# Reading a minibinder interface with sporulation initiation phosphotransferase F

The target is sporulation initiation phosphotransferase F from Nitrososphaeria, or possibly one domain of it. Its binding site combines hydrophobic side chains with acidic and basic ones, mostly on helices and loops.

Target sequence: MSSSSDKSIIIVDDEIELADLFKEFLKKEGFNAISFTDPIMALEYFRETSGKHSLIITDMRMPDINGIDLAKNIREINNEIKIFLMTAFDAKDLKDHENFKIARIDRIIQKPIRFPDLREMINDAWKK

Starting minibinder, 63 residues: MTRPEIYARLAELRPIMTELGLQLRTRLRGPDHSRDNKDAGDALLAAMSAVKDELKGLEALLQ

Predicted starting complex, target first:
Amino acid sequence: MSSSSDKSIIIVDDEIELADLFKEFLKKEGFNAISFTDPIMALEYFRETSGKHSLIITDMRMPDINGIDLAKNIREINNEIKIFLMTAFDAKDLKDHENFKIARIDRIIQKPIRFPDLREMINDAWKK
Amino acid sequence: MTRPEIYARLAELRPIMTELGLQLRTRLRGPDHSRDNKDAGDALLAAMSAVKDELKGLEALLQ
Repeated sequence: MSSSSDKSIIIVDDEIELADLFKEFLKKEGFNAISFTDPIMALEYFRETSGKHSLIITDMRMPDINGIDLAKNIREINNEIKIFLMTAFDAKDLKDHENFKIARIDRIIQKPIRFPDLREMINDAWKK
Repeated sequence: MTRPEIYARLAELRPIMTELGLQLRTRLRGPDHSRDNKDAGDALLAAMSAVKDELKGLEALLQ
């Protein structure tokens, strides 16, 4: 039995069907996961739970604040958390975004996403 | 695209998203570990991502 109790993953995707789907997949893979469709609520949750070793996986296109802006706000709270950004955009177009440097995205996941690849990326991020 | 056409397309796409999600969850919950099932799951996820992109594009036209 793999232990997922020491690590938690936050999913942020404004589409409820996708947010629930990613959460269900991660739980089946043994990870501790919680999802949000509202990036502002995800940020508030993170403020209350900062200091835990965890990963945030966020979609790029969301209302109110996008995934890069969310990551920038996360970095103002915790500089060590891993942040993955799911996007259909070309990586070079993301570098033009005002907050891209501050966000310090650890991995850009190009859509379409495949679940085995996602599992591998998560495990790679937590090596050592 | 006119506003009535945008609303009609949104109404068409939402049930499609729900059905795709149901089909993918069914595959995740099932015992089938074959390559064909995993490929089908990946295709469903890609379809959901494409539907989300179209929904967001249509919603932006209404602003």

Every structure and effect on binding described here comes from computation, with no experimental measurement behind it. All mutations are in the binder, which meets the target with two helices. Each variant is built from and compared with the incumbent, the best design so far.

## The two helical faces

What does Met17His do in helix 1?

Prediction: It is strongly deleterious. Met17 lies against the target's Glu15 and Glu17, and with histidine the binder cannot be placed reliably. A flexible chain may suit this spot better than a ring.

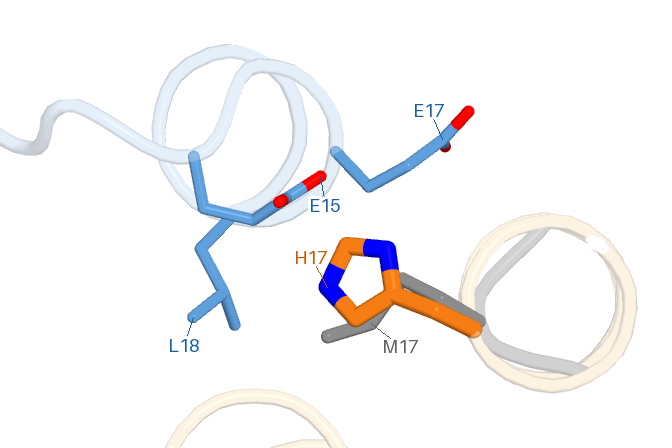
Met17His overlaid on the earlier pose near target Glu15 and Glu17, with the old side chain gray, the new one orange and target residues blue. The close-ups each come from a single predicted structure, whose polar contacts are dashed; the description keeps to bonds found in a majority of the models.

How do Arg29His and Lys52Trp fare together?

Prediction: A much weaker binder is expected, with no dependable pose. In the incumbent, Arg29 pairs with target Glu24, while Lys52 on helix 2 forms salt bridges with target Asp13, Asp14 and Asp59. Tryptophan cannot balance that acidic cluster, a plausible cost, although either mutation could be responsible.

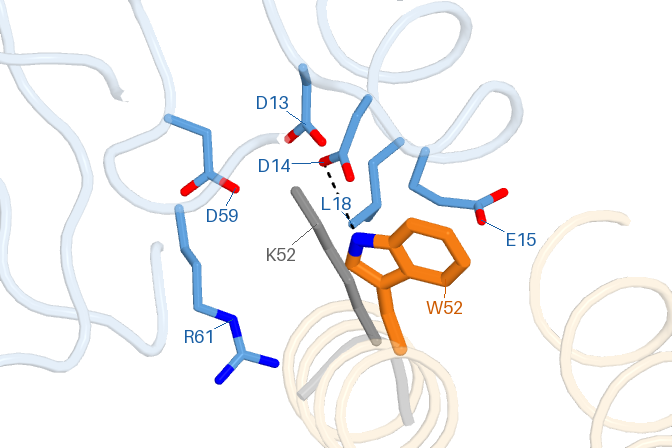
Lys52Trp beside target Asp13, Asp14 and Asp59.

What follows from Asp42Met in helix 2?

Prediction: The mutation is deleterious. Asp42 rests against target Arg114, and methionine also reaches target Phe25, Ile113, Phe115 and Leu118. However, binder Arg14 and Met17 lose their glutamate contacts, and binder Arg35 approaches the like-charged target Arg119. These distant costs may outweigh the local gain.

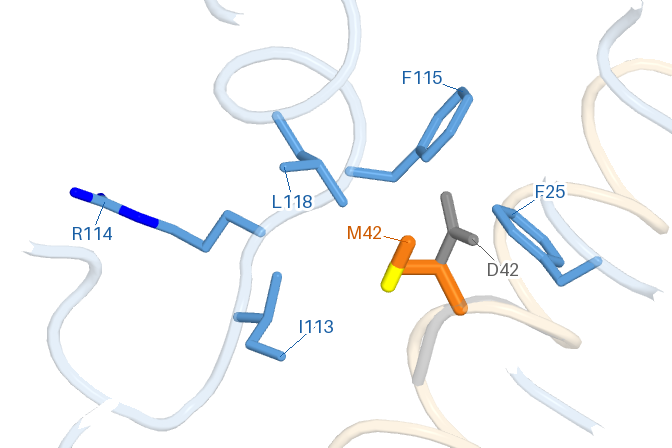
Asp42Met near target Phe25, Arg114 and Phe115, with the old binder overlaid on the new pose.

How does Leu45Val, a turn further along, compare?

Prediction: It is strongly deleterious, leaving the pose uncertain. Leu45 reaches the target's hydrophobic Phe22, Ile113 and Phe115. Valine is shorter and branches next to the backbone, which may suit both the patch and the helix poorly.

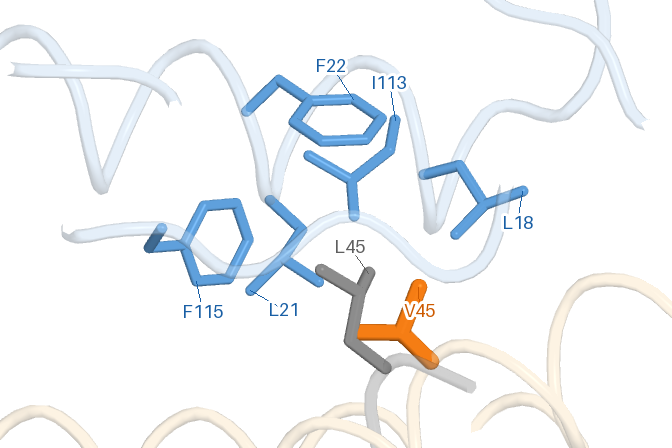
Leu45Val facing target Phe22, Ile113 and Phe115.

And Ser49Phe, on the same helix?

Prediction: A much stronger binder is expected, and it becomes the incumbent. Serine only grazes target Lys111, whereas phenylalanine nestles among target Leu18, Phe22, Lys111, Pro112 and Ile113. Filling this largely nonpolar pocket probably explains the gain. Binder Asp53 also acquires a salt bridge to target Arg61, although binder Leu24 and Leu45 give up some packing.

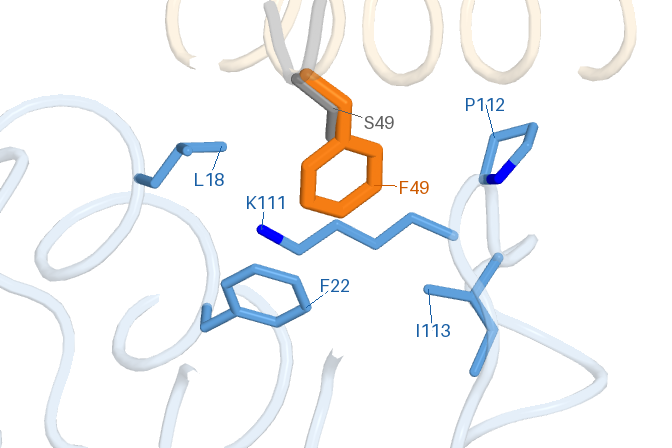
Ser49Phe among target Leu18, Phe22, Lys111, Pro112 and Ile113.

## Along helix 1

What happens when Leu24Tyr accompanies Leu28Phe?

Prediction: The pair is deleterious. Tyr24 keeps the contact with target Leu21 and adds target Phe115. Position 28, however, leaves target Phe25 and Phe115 and merely brushes target Lys28. The two rings may fit less well than the leucines, but their effects cannot be separated.

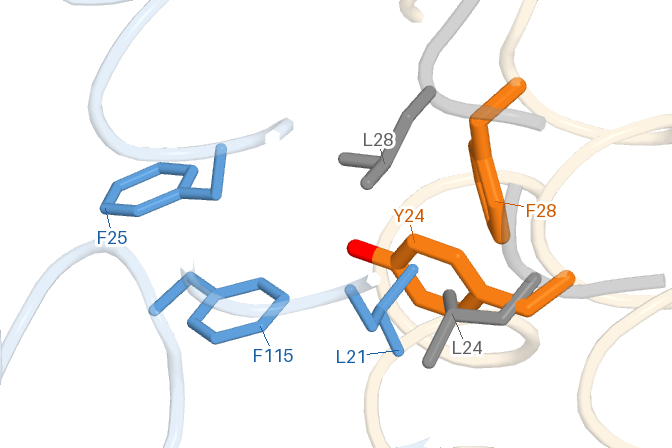
Leu24Tyr and Leu28Phe opposite target Leu21, Phe25 and Phe115.

What about Leu24Trp alone?

Prediction: This variant is expected to be a much weaker binder. Tryptophan retains target Leu21 and reaches target Phe115, while binder Leu28 loses its own contact with that phenylalanine. Bulk at position 24 may crowd its neighbors.

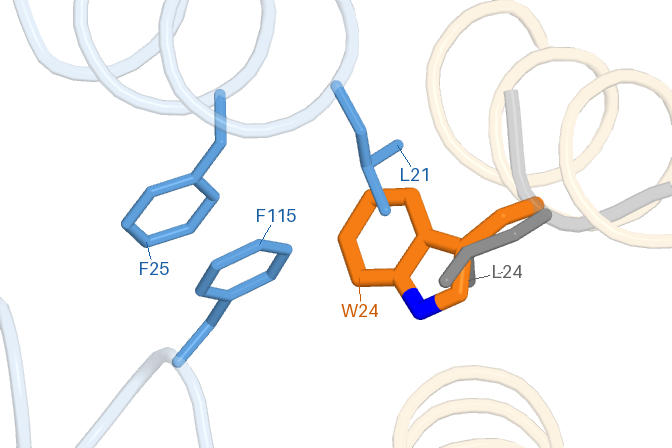
Leu24Trp beside target Leu21, Phe25 and Phe115.

How does the binder respond to Thr18Ile with Leu24Ala?

Prediction: The combination is strongly deleterious. In the incumbent, Thr18 skims target Glu17 and Leu24 leans on target Leu21. The variant yields no trustworthy pose, so contacts cannot show which mutation matters.

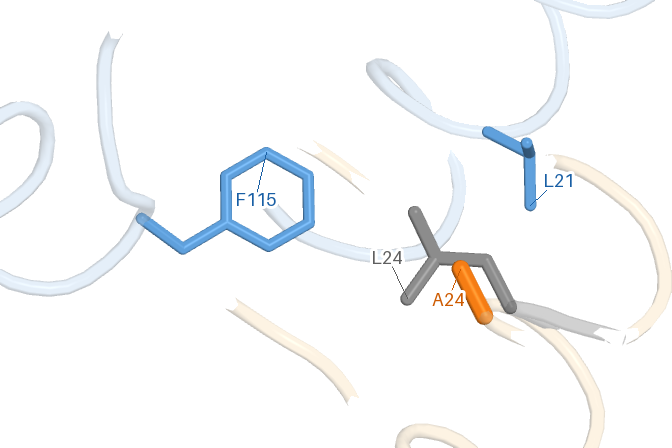
Leu24Ala, from the paired variant, near target Leu21 and Phe115.

What does Leu24Ala do by itself?

Prediction: It is beneficial and joins Ser49Phe in the incumbent. Alanine still touches target Leu21, while binder Leu28 trades target Phe115 for target Glu24 and Lys28. A small residue may let the helix settle more comfortably. The comparison also implicates Thr18Ile in the preceding result, at least alongside Ala24.

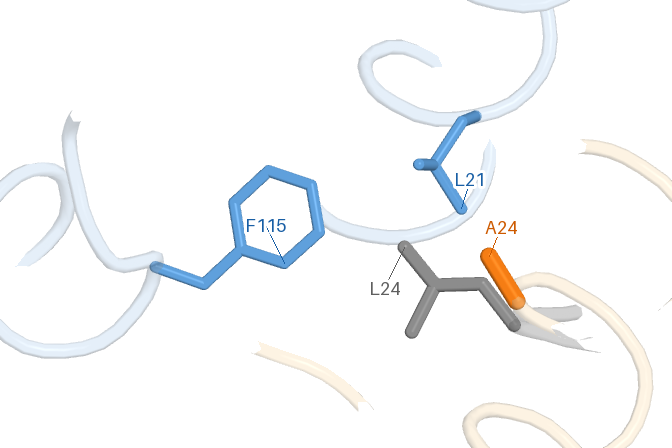
Leu24Ala alone, near target Leu21 and Phe115.

Where does Met17Tyr lead?

Prediction: It is expected to give a much weaker binder. Tyrosine keeps methionine's contacts with target Glu15 and Glu17 and adds target Leu18. Elsewhere, binder Lys56 gains a salt bridge to target Glu15 but loses a backbone hydrogen bond with target Arg61, and binder Glu59 comes near the like-charged target Glu15. As with histidine, a ring seems hard to accommodate here.

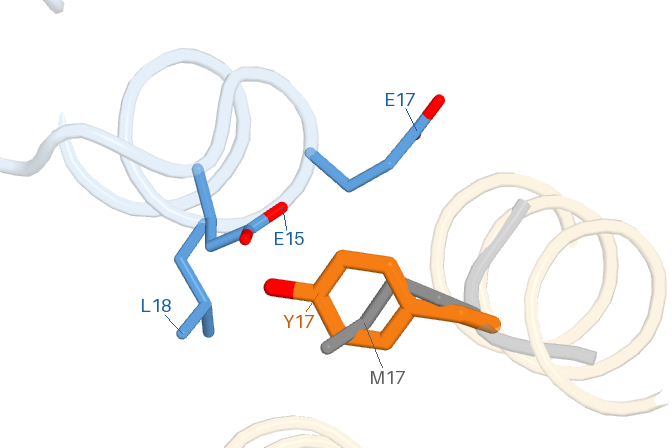
Met17Tyr against target Glu15, Glu17 and Leu18.

## The charged flanks and their neighbors

Does Asp53Gly in helix 2 matter?

Prediction: It is neutral, and the incumbent stays. The salt bridge to target Arg61 disappears, and glycine makes no lasting contact in its place. That ion pair apparently contributes little.

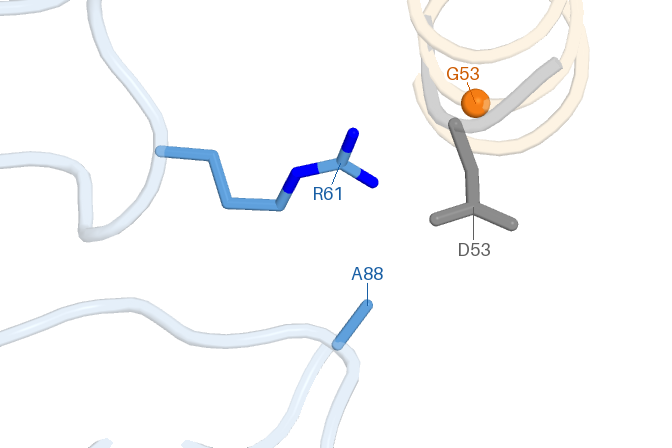
Asp53Gly near target Arg61 and Ala88.

What is the effect of Gly21Lys with Arg25Tyr in helix 1?

Prediction: They are strongly deleterious, and no reliable pose emerges. In the incumbent, Gly21 lightly touches target Glu17, while Arg25 pairs with that glutamate and lies along target Leu21 and Glu24. Lysine may lack room, or tyrosine may fit poorly; this variant cannot distinguish the two.

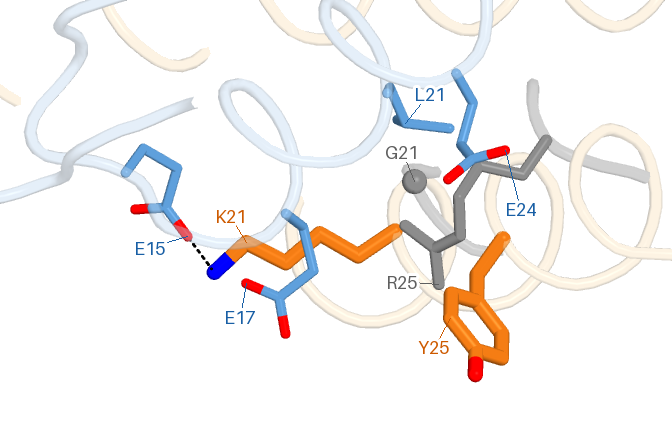
Gly21Lys and Arg25Tyr opposite target Glu17, Leu21 and Glu24.

How do Leu28Phe and Lys56Met, one on each helix, perform?

Prediction: A weaker binder is expected. Position 28 shifts its packing from target Glu24, Phe25 and Lys28 to target Leu21 and Phe115, with a backbone hydrogen bond to that lysine. Met56 stays against target Arg61 but loses the hydrogen bond there and the salt bridge to target Asp14. Either change could carry the cost.

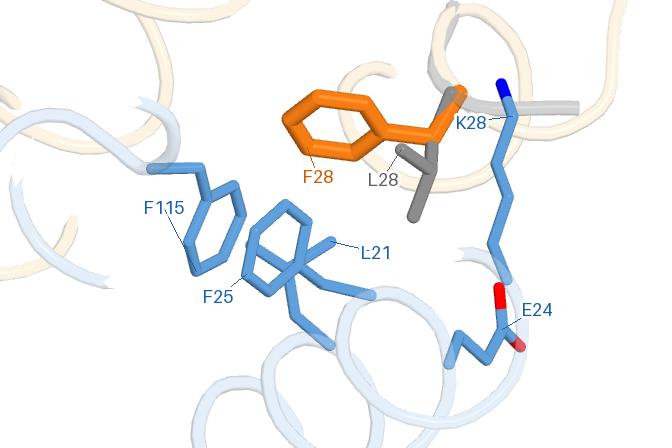
Leu28Phe among target Leu21, Phe25, Lys28 and Phe115.

What comes of combining Arg29Val and Leu55Gln?

Prediction: The pair is beneficial, and both mutations enter the incumbent. At the end of helix 1, Val29 replaces a salt bridge to target Glu24 with packing against target Glu24, Phe25 and Lys28. Binder Val29 and Gly30 form backbone hydrogen bonds with that lysine, and binder Leu28 regains target Phe115, though it and binder Ala24 shed other contacts. Position 55 in helix 2 only grazes target Glu15 before and after, so Val29 is the likelier contributor, but neither mutation is tested alone.

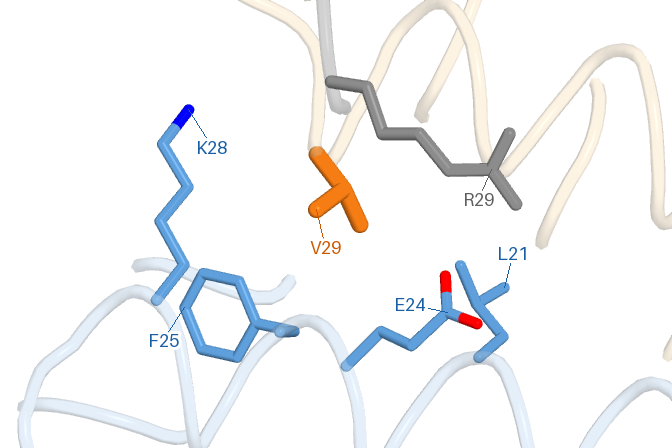
Arg29Val beside target Glu24, Phe25 and Lys28.

What about Lys56Glu with Gly57Trp, late in helix 2?

Prediction: Together they are neutral and are not carried forward. Glu56 still touches target Arg61, but loses the hydrogen bond there and the salt bridge to target Asp14, placing negative charge near target Asp14 and Asp59. Binder Asp53 loses its salt bridge too. Gly57 brushes target Arg61, whereas tryptophan finds no steady partner. The contacts do not explain why this costs so little.

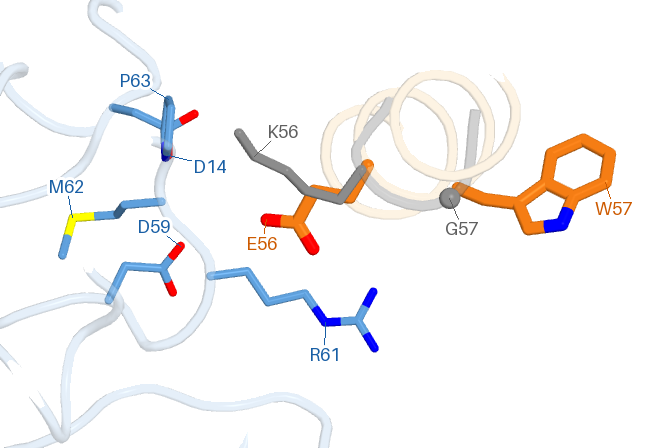
Lys56Glu and Gly57Trp near target Asp14, Asp59 and Arg61.

## The middle of the interface and its rim

How does Leu45Ile fare?

Prediction: It is deleterious. Isoleucine preserves the contact with target Phe115 and adds target Leu21, which binder Ala24 and Arg25 now also touch. These additions do not account for the result. Like valine, isoleucine branches beside the backbone, suggesting that leucine's shape or helical preference matters.

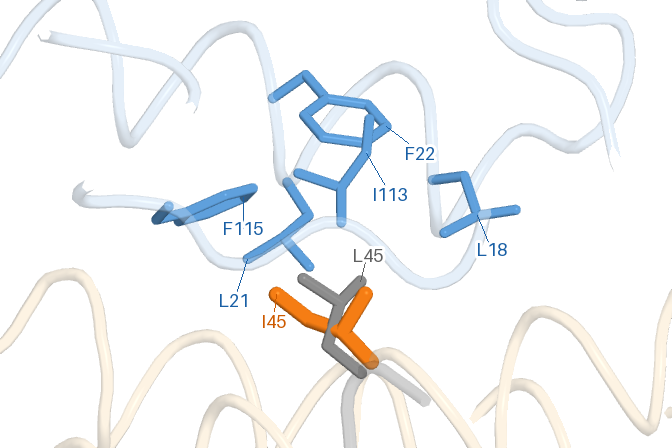
Leu45Ile facing target Leu21, Phe22 and Phe115.

What does Asp53Glu change?

Prediction: It is neutral, so Asp53 remains. The longer acid keeps the salt bridge with target Arg61 and reaches target Ala88. Together with the glycine variant, this suggests a tolerant position.

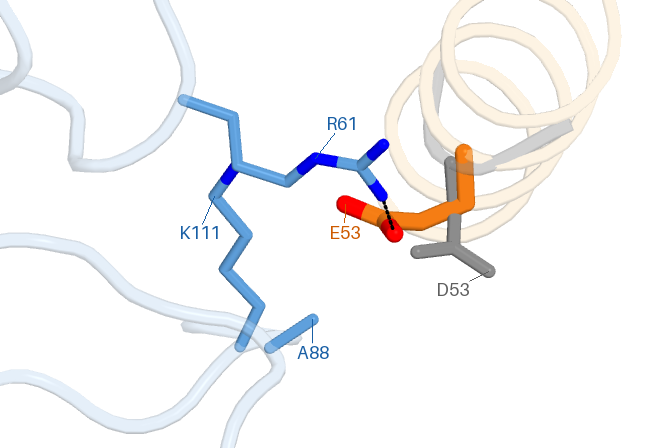
Asp53Glu near target Arg61, Ala88 and Lys111.

How does Arg25Met in helix 1 compare?

Prediction: The mutation is neutral, and the incumbent keeps arginine. Methionine gives up the salt bridge to target Glu17 and lies along target Asp20, Leu21 and Glu24. The new packing may offset the lost charge pair.

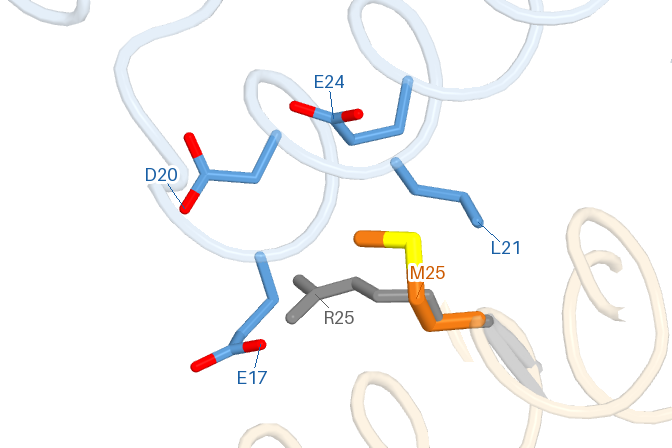
Arg25Met beside target Glu17, Asp20, Leu21 and Glu24.

## The whole interface

The best design carries Leu24Ala, Arg29Val, Ser49Phe and Leu55Gln. It is expected to be a much stronger binder than the start, and its interface is modelled with confidence.

Final sequence: MTRPEIYARLAELRPIMTELGLQARTRLVGPDHSRDNKDAGDALLAAMFAVKDEQKGLEALLQ

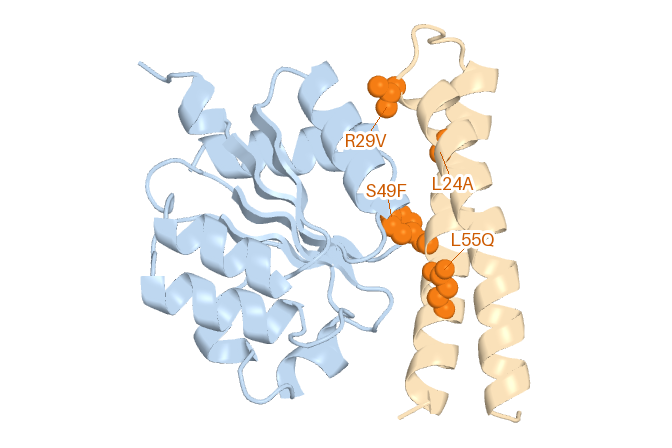
The final complex, with the target pale blue, the binder pale orange and side chains that differ from the start as orange spheres.

The predictions favor a hydrophobic core on binder helix 2, with Phe49 in the pocket around target Leu18, Phe22 and Ile113, and Leu45 against target Phe115. Binder Met48 adds packing and binder Lys52 meets the target's aspartate cluster, although neither is varied alone. On helix 1, they favor flexible methionine at 17, small alanine at 24 and, judging from paired mutations, leucine at 28 and valine at 29, the latter alongside Gln55. The salt bridges from binder positions 25 and 53, and perhaps 56, appear replaceable.

The predictions disfavor rings at binder positions 17 and 24, valine or isoleucine at 45, methionine at 42, and isoleucine at 18 alongside Ala24. Phenylalanine at 28 and tryptophan at 52 are suspect on paired evidence only, as is Lys21 with Tyr25. Added bulk is favored where a pocket can receive it, as at position 49, while extra contacts alone are a poor guide.